# Nanobody design against Spirurina autophagy-related protein 13-like protein

Target, the autophagy-related protein 13-like protein from Spirurina (possibly a single domain): MCEASSSAQAYKQFAKFAKFFTTRLVQAVVQSRLGQALVQPCCTQPDASDWFNMRIDELGEIAAYMRANVPRYPPMSSCLTLDFLLNTADGDVLPLESWCVRFDCADVDASVNIRTQMYHQLGTMLKSAISASRVTPTYRYYARKQSPDTFIILYRVCEGEPKLDLGEGQRKFRIGVVPSPFGSLRVDLSYRTRMEILQ

Starting nanobody: QVQLVESGGGLVQPRGSLRLSCAASGFTVEYYRVSWYRQAPGKEREMVSTIQILNDITNYSDSVKGRFTISRDNAKNTVYLHMNSLKPEDTAVYYCNARNPLEDPWGQGTQVTVSS

Co-folded model of the target and the binder:
């Protein structure tokens, strides 16, 4: 009885951290495509907006989109995919990149403390994701050049594995893997490398 | 290597029907804008129909509205042009084009002849 209650409470904490990590990741990566700078807190006390010791402003439009379109998060689902596409004024679409948060329930590490080790490692993985988001061709070539008259970057979040066709020469990059007693969380990034738009 | 192959052209009687196919290889057609164009002898190539597959947004030229239907089958990586109520004026080489901001591949064309 006590063991079952402890396991249930530990799982609830694990799922809470996984969900907050996923929502902070989506906020940070989507905002980087809008050209907004992310600000790290200098001296703040932790609160809901400062999860993982990082200040990431929550944009209401993104939060509303997530509530309307994403019914389940890892670990409740095995994968969540964040896609970016370029949409030209003429209506053409170009897949740009996919970010995936994967949960592997078979990859268990019972030695991991959720409130300390996992929490810290999620913060590290979030920082790695933010850094990676700023060096992709999408960020370097298109994020600051958007306009209604040329092109805009669209995003979508879907449950399941990535399905975008990123073309020949795509690159894949593992942002990180965070172990836990219930399974591992992994963030993967795939992106298109052939980016020069036809004139 | 992106490639498009048209098929289904041929000789047909007036008021007849044909289905053209545009099969794509080397890329996923779902993420492209696919268009049918046609070119009659001595005329400029003209757009017939287009589909933005991801959103299922379709357009038709005025000369074919109500007679032609563009459709897709993502599992077969193929786009179709269903041509009904064919007229001699529809005689042309029909080309399939798939377009995104980086690439603009074309097929070799398929002849459609509507006998007068």
């Amino acid at each position: 009885m006590c063991e079952a209650s402890s396991s249930a409470q530990a799982y609830k904490q694990f799922a809470k951290f996984a969900k907050f990590f996923t929502t902070r990741l989506v906020q940070a990566v989507v905002q980087s495509r809008l050209g907004q700078a992310l600000v790290q807190p200098c001296c703040t006390q932790p609160d809901a907006s400062d999860w993982f010791n990082m200040r990431i402003d929550e944009l209401g439009e993104i939060a509303a989109y997530m509530r309307a379109n994403v019914p389940r998060y890892p670990p409740m689902s095995s994968c969540l995919t964040l896609d970016f596409l370029l949409n030209t004024a003429d209506g053409d679409v170009l897949p740009l990149e996919s970010w995936c948060v994967r949960f592997d329930c078979a990859d268990v590490d019972a030695s991991v403390n959720i409130r300390t080790q996992m929490y810290h490692q999620l913060g590290t993985m979030l920082k790695s994701a933010i850094s990676a988001s700023r060096v992709t061709p999408t960020y370097r070539y298109y994020a600051r050049k958007q306009s209604p008259d040329t092109f805009i970057i669209l995003y979508r979040v879907c449950e399941g594995e990535p399905k975008l066709d990123l073309g020949e020469g795509q690159r894949k990059f593992r942002i990180g893997v965070v172990p836990s007693p219930f399974g591992s969380l992994r963030v993967d990034l795939s992106y298109r490398t052939r980016m020069e738009i036809l004139q | 290597q992106v490639q498009l192959v048209e098929s289904g052209g041929g000789l047909v009687q007036p008021r007849g029907s044909l289905r053209l196919s545009c099969a794509a290889s080397g890329f996923t057609v779902e993420y492209y804008r696919v268009s049918w164009y046609r070119q009659a002898p001595g005329k400029e190539r003209e757009m017939v129909s287009t589909i933005q597959i991801l959103n299922d947004i379709t357009n038709y030229s005025d000369s074919v509205k109500g007679r032609f239907t563009i459709s897709r089958d993502n599992a077969k990586n193929t786009v179709y042009l269903h041509m009904n109520s064919l007229k001699p004026e529809d005689t042309a080489v029909y080309y399939c084009n798939a377009r995104n901001p980086l690439e603009d591949p074309w097929g070799q064309g398929t002849q459609v002849t509507v006998s007068s």

The site lay across target strands and their neighboring loops. It included hydrophobic residues such as Leu85, Val93, Leu94 and Leu154, the acidic Asp90 and Asp92, and loop segments around Asp165 and from Arg192 to Leu198.

Structures and outcomes alike were computed, with a prediction rather than an assay deciding each verdict. Every variant was made from the incumbent, the best design so far, and compared with it. All edits were to the binder, and numbering runs sequentially along each chain, without an antibody scheme.

## The binder's CDR loops

The first variant had tryptophan in place of Leu54 in CDR2 and asparagine in place of Arg99 in CDR3. The starting nanobody could not be placed reliably on the target, so its contacts were unknown. Given these edits, the model expected diminished binding. The variant's placement was also uncertain, leaving no contacts to explain the loss.

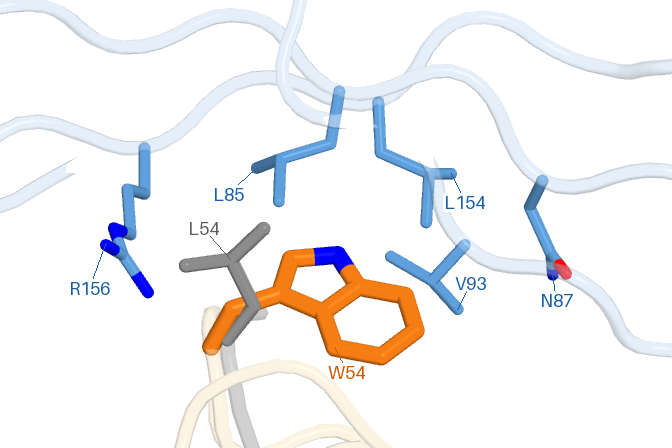
Tryptophan in place of Leu54 with target Val93 and Leu154, the old binder overlaid on the new pose (old side chain gray, new orange, target residues blue). Dashes in these pictures mark polar contacts in a single prediction; the text goes by what most predictions agree on, which may be fewer bonds.

Next came tyrosine in place of Arg33 in CDR1 and asparagine in place of Leu54. Adding them was predicted to weaken binding. One removed a positive charge and the other a hydrophobic side chain, but without a dependable pose neither could be tied to the result.

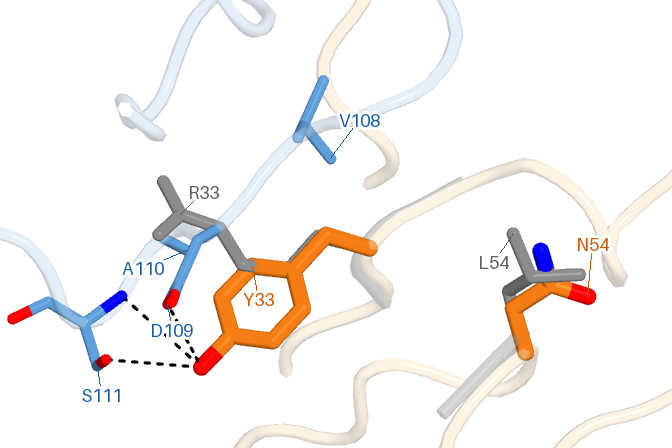
Tyrosine in place of Arg33 and asparagine in place of Leu54, with target Val108 through Ser111.

Glycine in place of Tyr31 in CDR1 and serine in place of Arg99 removed two large side chains. The computed verdict was detrimental. Less surface available for contact may have mattered, though the model offered no trustworthy interface to check.

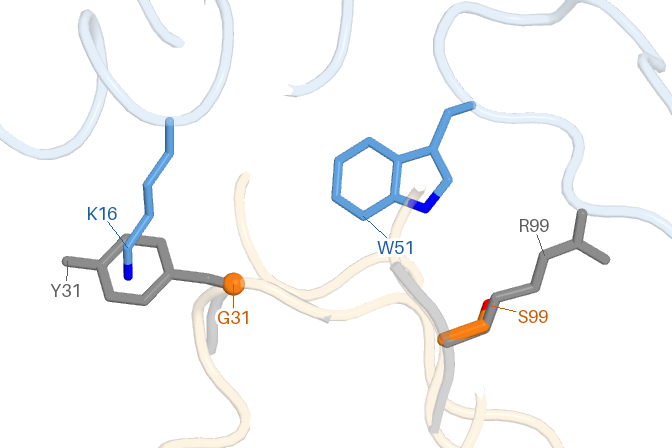
Glycine in place of Tyr31 and serine in place of Arg99, with target Lys16 and Trp51.

Tryptophan in place of Tyr31 and tyrosine in place of Leu54 added aromatic bulk to CDR1 and CDR2. In the model, they rendered the binder less sticky toward the target. The larger side chains did not settle its position, and the cause stayed open.

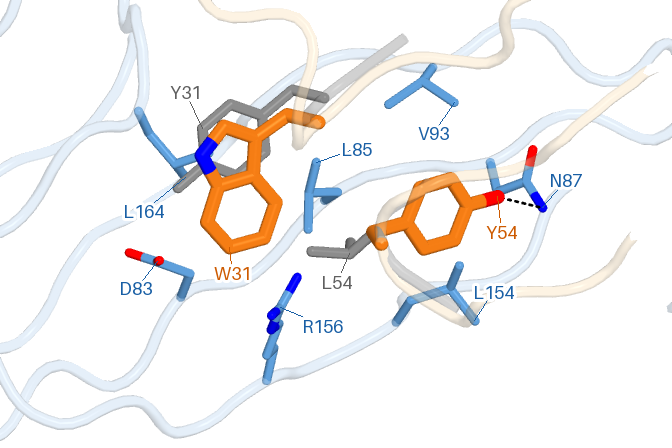
Tryptophan in place of Tyr31 and tyrosine in place of Leu54, with target Leu85, Val93 and Arg156.

Serine in place of Gln52 shortened a polar CDR2 side chain, while proline in place of Glu103 removed a charge and constrained the CDR3 backbone. For this variant, the predicted strength of binding shrank. No reliable contacts emerged to show why.

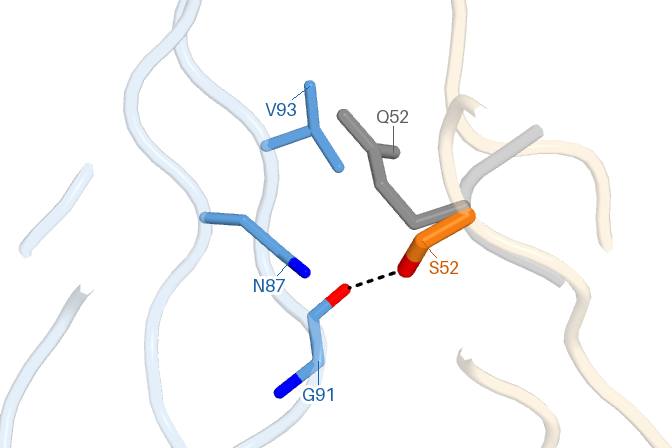
Serine in place of Gln52, with target Asn87, Gly91 and Val93.

Another variant combined asparagine in place of Arg33 with valine in place of Leu102 in CDR3. Given this pair, the model expected poorer binding. Both side chains became shorter, but their partners on the target remained unresolved.

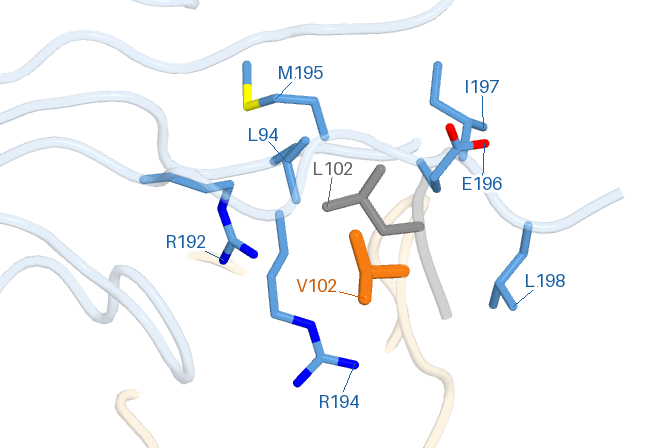
Valine in place of Leu102, with target Leu94, Arg192 and Ile197.

Tyrosine in place of Leu54 was then paired with threonine in place of Arg99. Adding these edits made modelled binding weaker, again without a credible pose. Asparagine, serine and threonine had each removed the charge at binder position 99, a possible common cause, although none was tested alone.

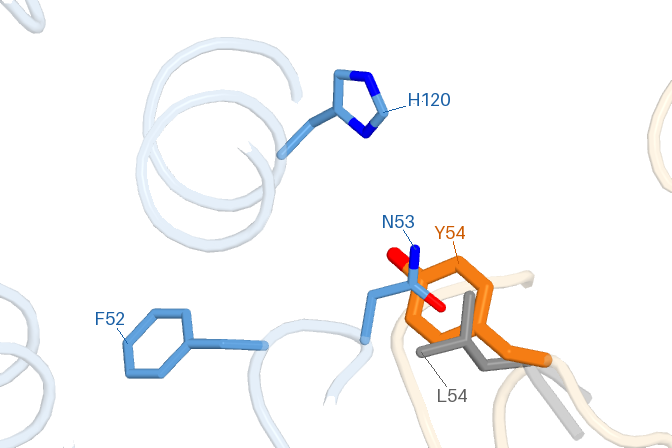
Tyrosine in place of Leu54, with target Phe52, Asn53 and His120.

Leucine in place of Tyr31 and phenylalanine in place of Leu102 took a ring from CDR1 and added one to CDR3. The prediction judged the pair detrimental. The complex was too uncertain to support a structural explanation.

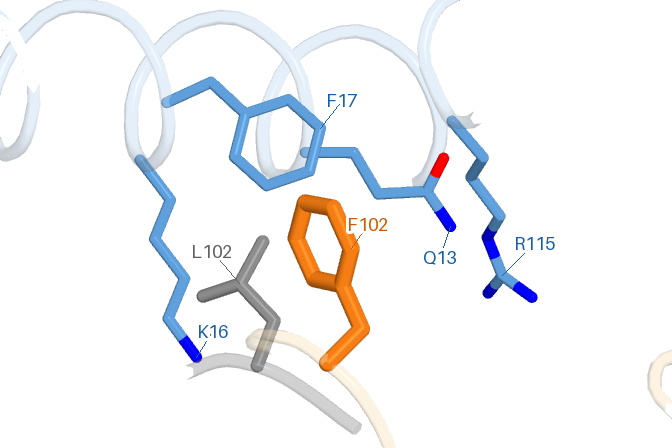
Phenylalanine in place of Leu102, with target Lys16, Phe17 and Arg115.

Phenylalanine in place of Leu54 came with threonine in place of Leu102, making one position aromatic and the other smaller and polar. Together they left the modelled binder less sticky. Its placement remained doubtful and the loss unexplained, and the starting nanobody was still the incumbent.

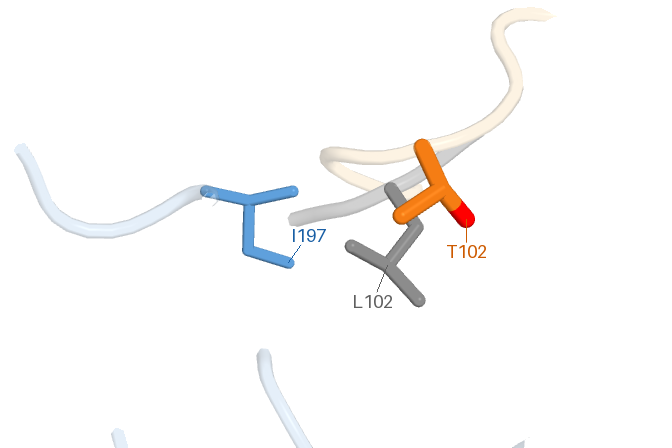
Threonine in place of Leu102, with target Ile197.

Phenylalanine in place of Asn55 and threonine in place of Ile57 changed two CDR2 residues whose contacts were unknown. The predicted strength of binding grew, and both edits were carried forward in a new incumbent.

The binder now had a defined pose, with its Phe55 resting against target Asn87, Val93 and Leu154. Its Thr57 made no consistent contact. The phenyl ring plausibly covered this largely hydrophobic strand surface better than a small polar amide could, though the pairing prevented crediting either edit alone.

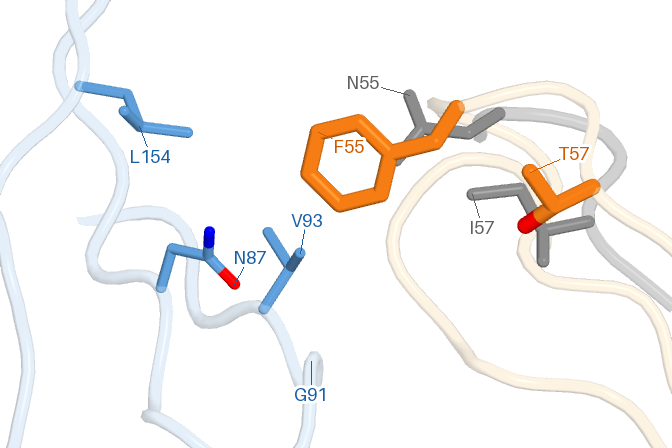
Phenylalanine in place of Asn55 and threonine in place of Ile57, with target Asn87, Val93 and Leu154.

## Around target Asp90 and Val93

The next variant had arginine in place of Tyr32 in CDR1 and arginine in place of Gln52. In the incumbent, Tyr32 had no steady partner, while Gln52 hydrogen-bonded to the backbone of target Gly91. Given these edits, the model expected greatly improved binding, and the variant became the incumbent with both retained.

Binder Arg52 hydrogen-bonded to the backbone of target Asp90 and lay against Gly91. Binder Arg33 lost its own hydrogen bond to that Asp90 backbone, and Arg32 found no lasting contact. Arginine's longer reach at position 52, or extra positive charge near an acidic stretch, may have helped, but the two edits were not separated.

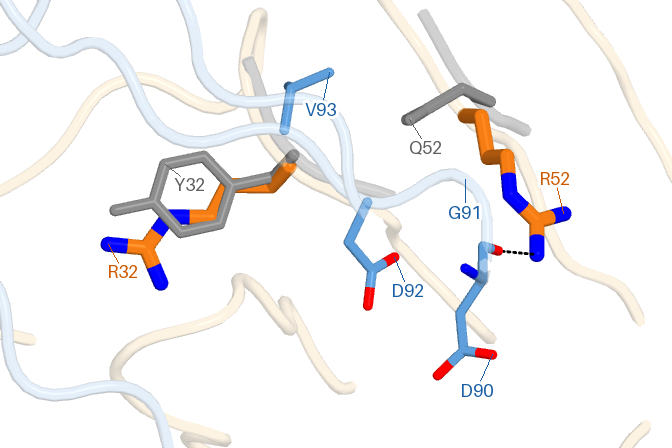
Arginine in place of both Gln52 and Tyr32, with target Asp90, Gly91 and Asp92.

Lysine in place of Arg52 was tried with phenylalanine in place of Leu54. The arginine had engaged target Asp90 and Gly91, and the leucine had leaned on target Val93. Adding these edits was predicted to make binding far weaker, and no reliable pose remained. Lysine kept the charge, so charge alone did not preserve the interface. Arginine's hydrogen-bonding geometry may have been needed, or the ring may have fitted poorly at position 54.

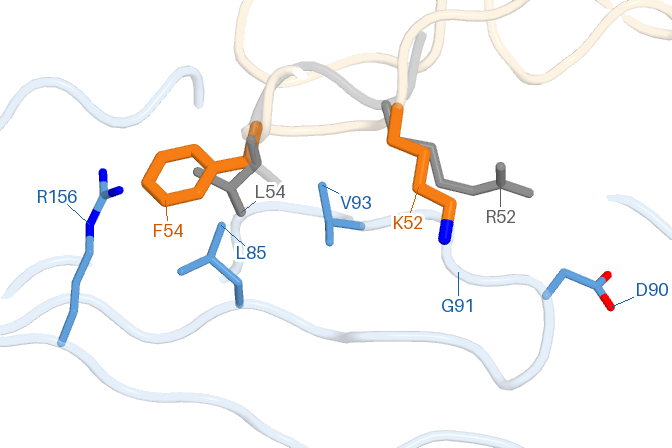
Lysine in place of Arg52 and phenylalanine in place of Leu54, overlaid on the earlier pose with target Asp90, Gly91 and Val93.

## The target's strands and C-terminal segment

Asparagine in place of Pro101 and tyrosine in place of Leu102 altered CDR3. Binder Pro101 had nestled against target Thr88, Asp92, Val93, Leu94 and Ile197, sharing a main-chain hydrogen bond with Leu198. Binder Leu102 had contacted target Leu94, Arg192, Met195, Glu196 and Ile197. The computed verdict was strongly detrimental.

The binder adopted a different pose. Its Asn101 touched target Ala89 and hydrogen-bonded to that residue's backbone, while its Tyr102 met target Pro148. The incumbent's arrangement probably depended on a compact, nonpolar pair that the amide and phenol together could not mimic.

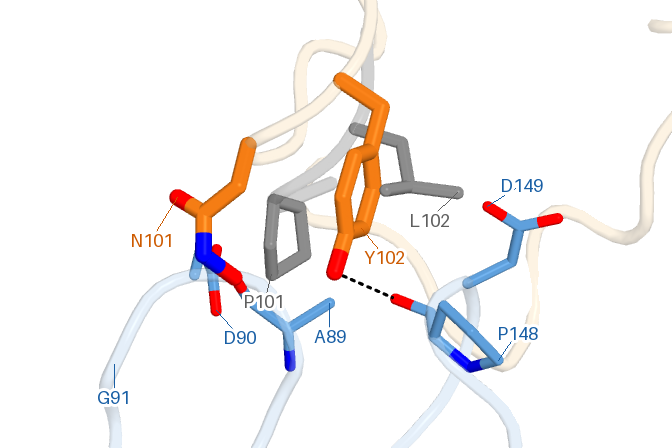
Asparagine in place of Pro101 and tyrosine in place of Leu102, with target Ala89 and Pro148.

Serine in place of Arg52 came with aspartate in place of Glu103. The arginine had reached the backbone of target Asp90, whereas the glutamate had only grazed target Leu198. In the model, these edits rendered the binder far less sticky, and its position became uncertain. Serine was probably too short to replace arginine's contacts, though an effect of aspartate on CDR3 could not be excluded.

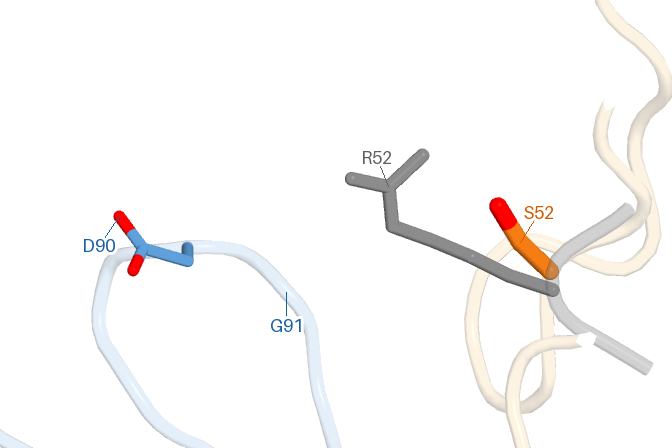
Serine in place of Arg52, overlaid on the earlier pose with target Asp90 and Gly91.

Glutamine in place of Leu54 was combined with phenylalanine in place of Asp104 in CDR3. The leucine had sat against target Val93, and the aspartate had brushed target Leu198. The predicted strength of binding shrank sharply, and contacts could no longer be assigned. A polar amide may have suited the valine's hydrophobic surface poorly, or the new ring may have disturbed CDR3.

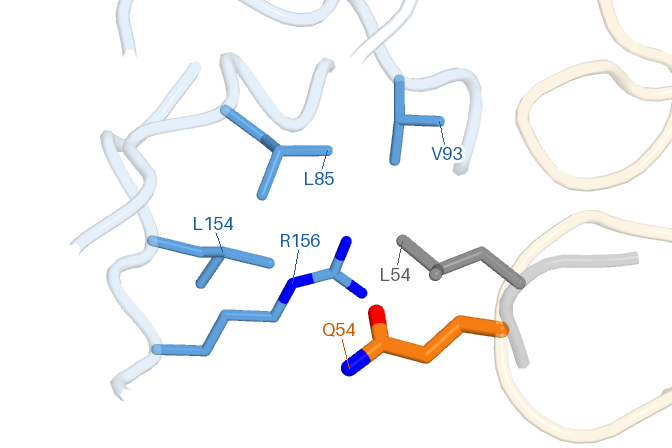
Glutamine in place of Leu54, overlaid on the earlier pose with target Leu85, Val93 and Leu154.

## The whole interface

The best design had arginine in place of both Tyr32 and Gln52, phenylalanine in place of Asn55 and threonine in place of Ile57. Its predicted binding was far better than the starting nanobody's, with moderate confidence in the interface.

Final nanobody: QVQLVESGGGLVQPRGSLRLSCAASGFTVEYRRVSWYRQAPGKEREMVSTIRILFDTTNYSDSVKGRFTISRDNAKNTVYLHMNSLKPEDTAVYYCNARNPLEDPWGQGTQVTVSS

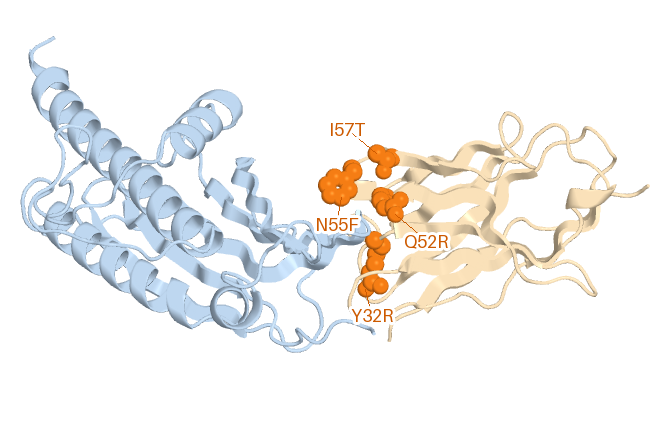
The final complex, with the target pale blue, the binder pale orange and side chains that differ from the start as orange spheres.

The predictions favored positive side chains beside the target's acidic stretch. Binder Arg52 bonded to the backbone of target Asp90, while binder Arg33 and Arg99 formed salt bridges with target Asp92. They also favored hydrophobic cover for the strands, with binder Leu54 and Phe55 on target Val93, and binder Pro101 and Leu102 against target Leu94 and Ile197.

In CDR1, Tyr31 supplied a ring against target Leu85, Pro95, Leu164 and Asp165, plus a hydrogen bond to Arg156. The backbone of binder Thr28 also bonded to target Asp165.

With the caution that every edit was tested in a pair, the predictions favored keeping arginine at binder positions 33, 52 and 99, tyrosine at 31, leucine at 54, phenylalanine at 55 and the proline and leucine at 101 and 102. They argued against lysine or serine at 52, aromatic or polar replacements at 54, and bulkier or more polar residues at 101 and 102.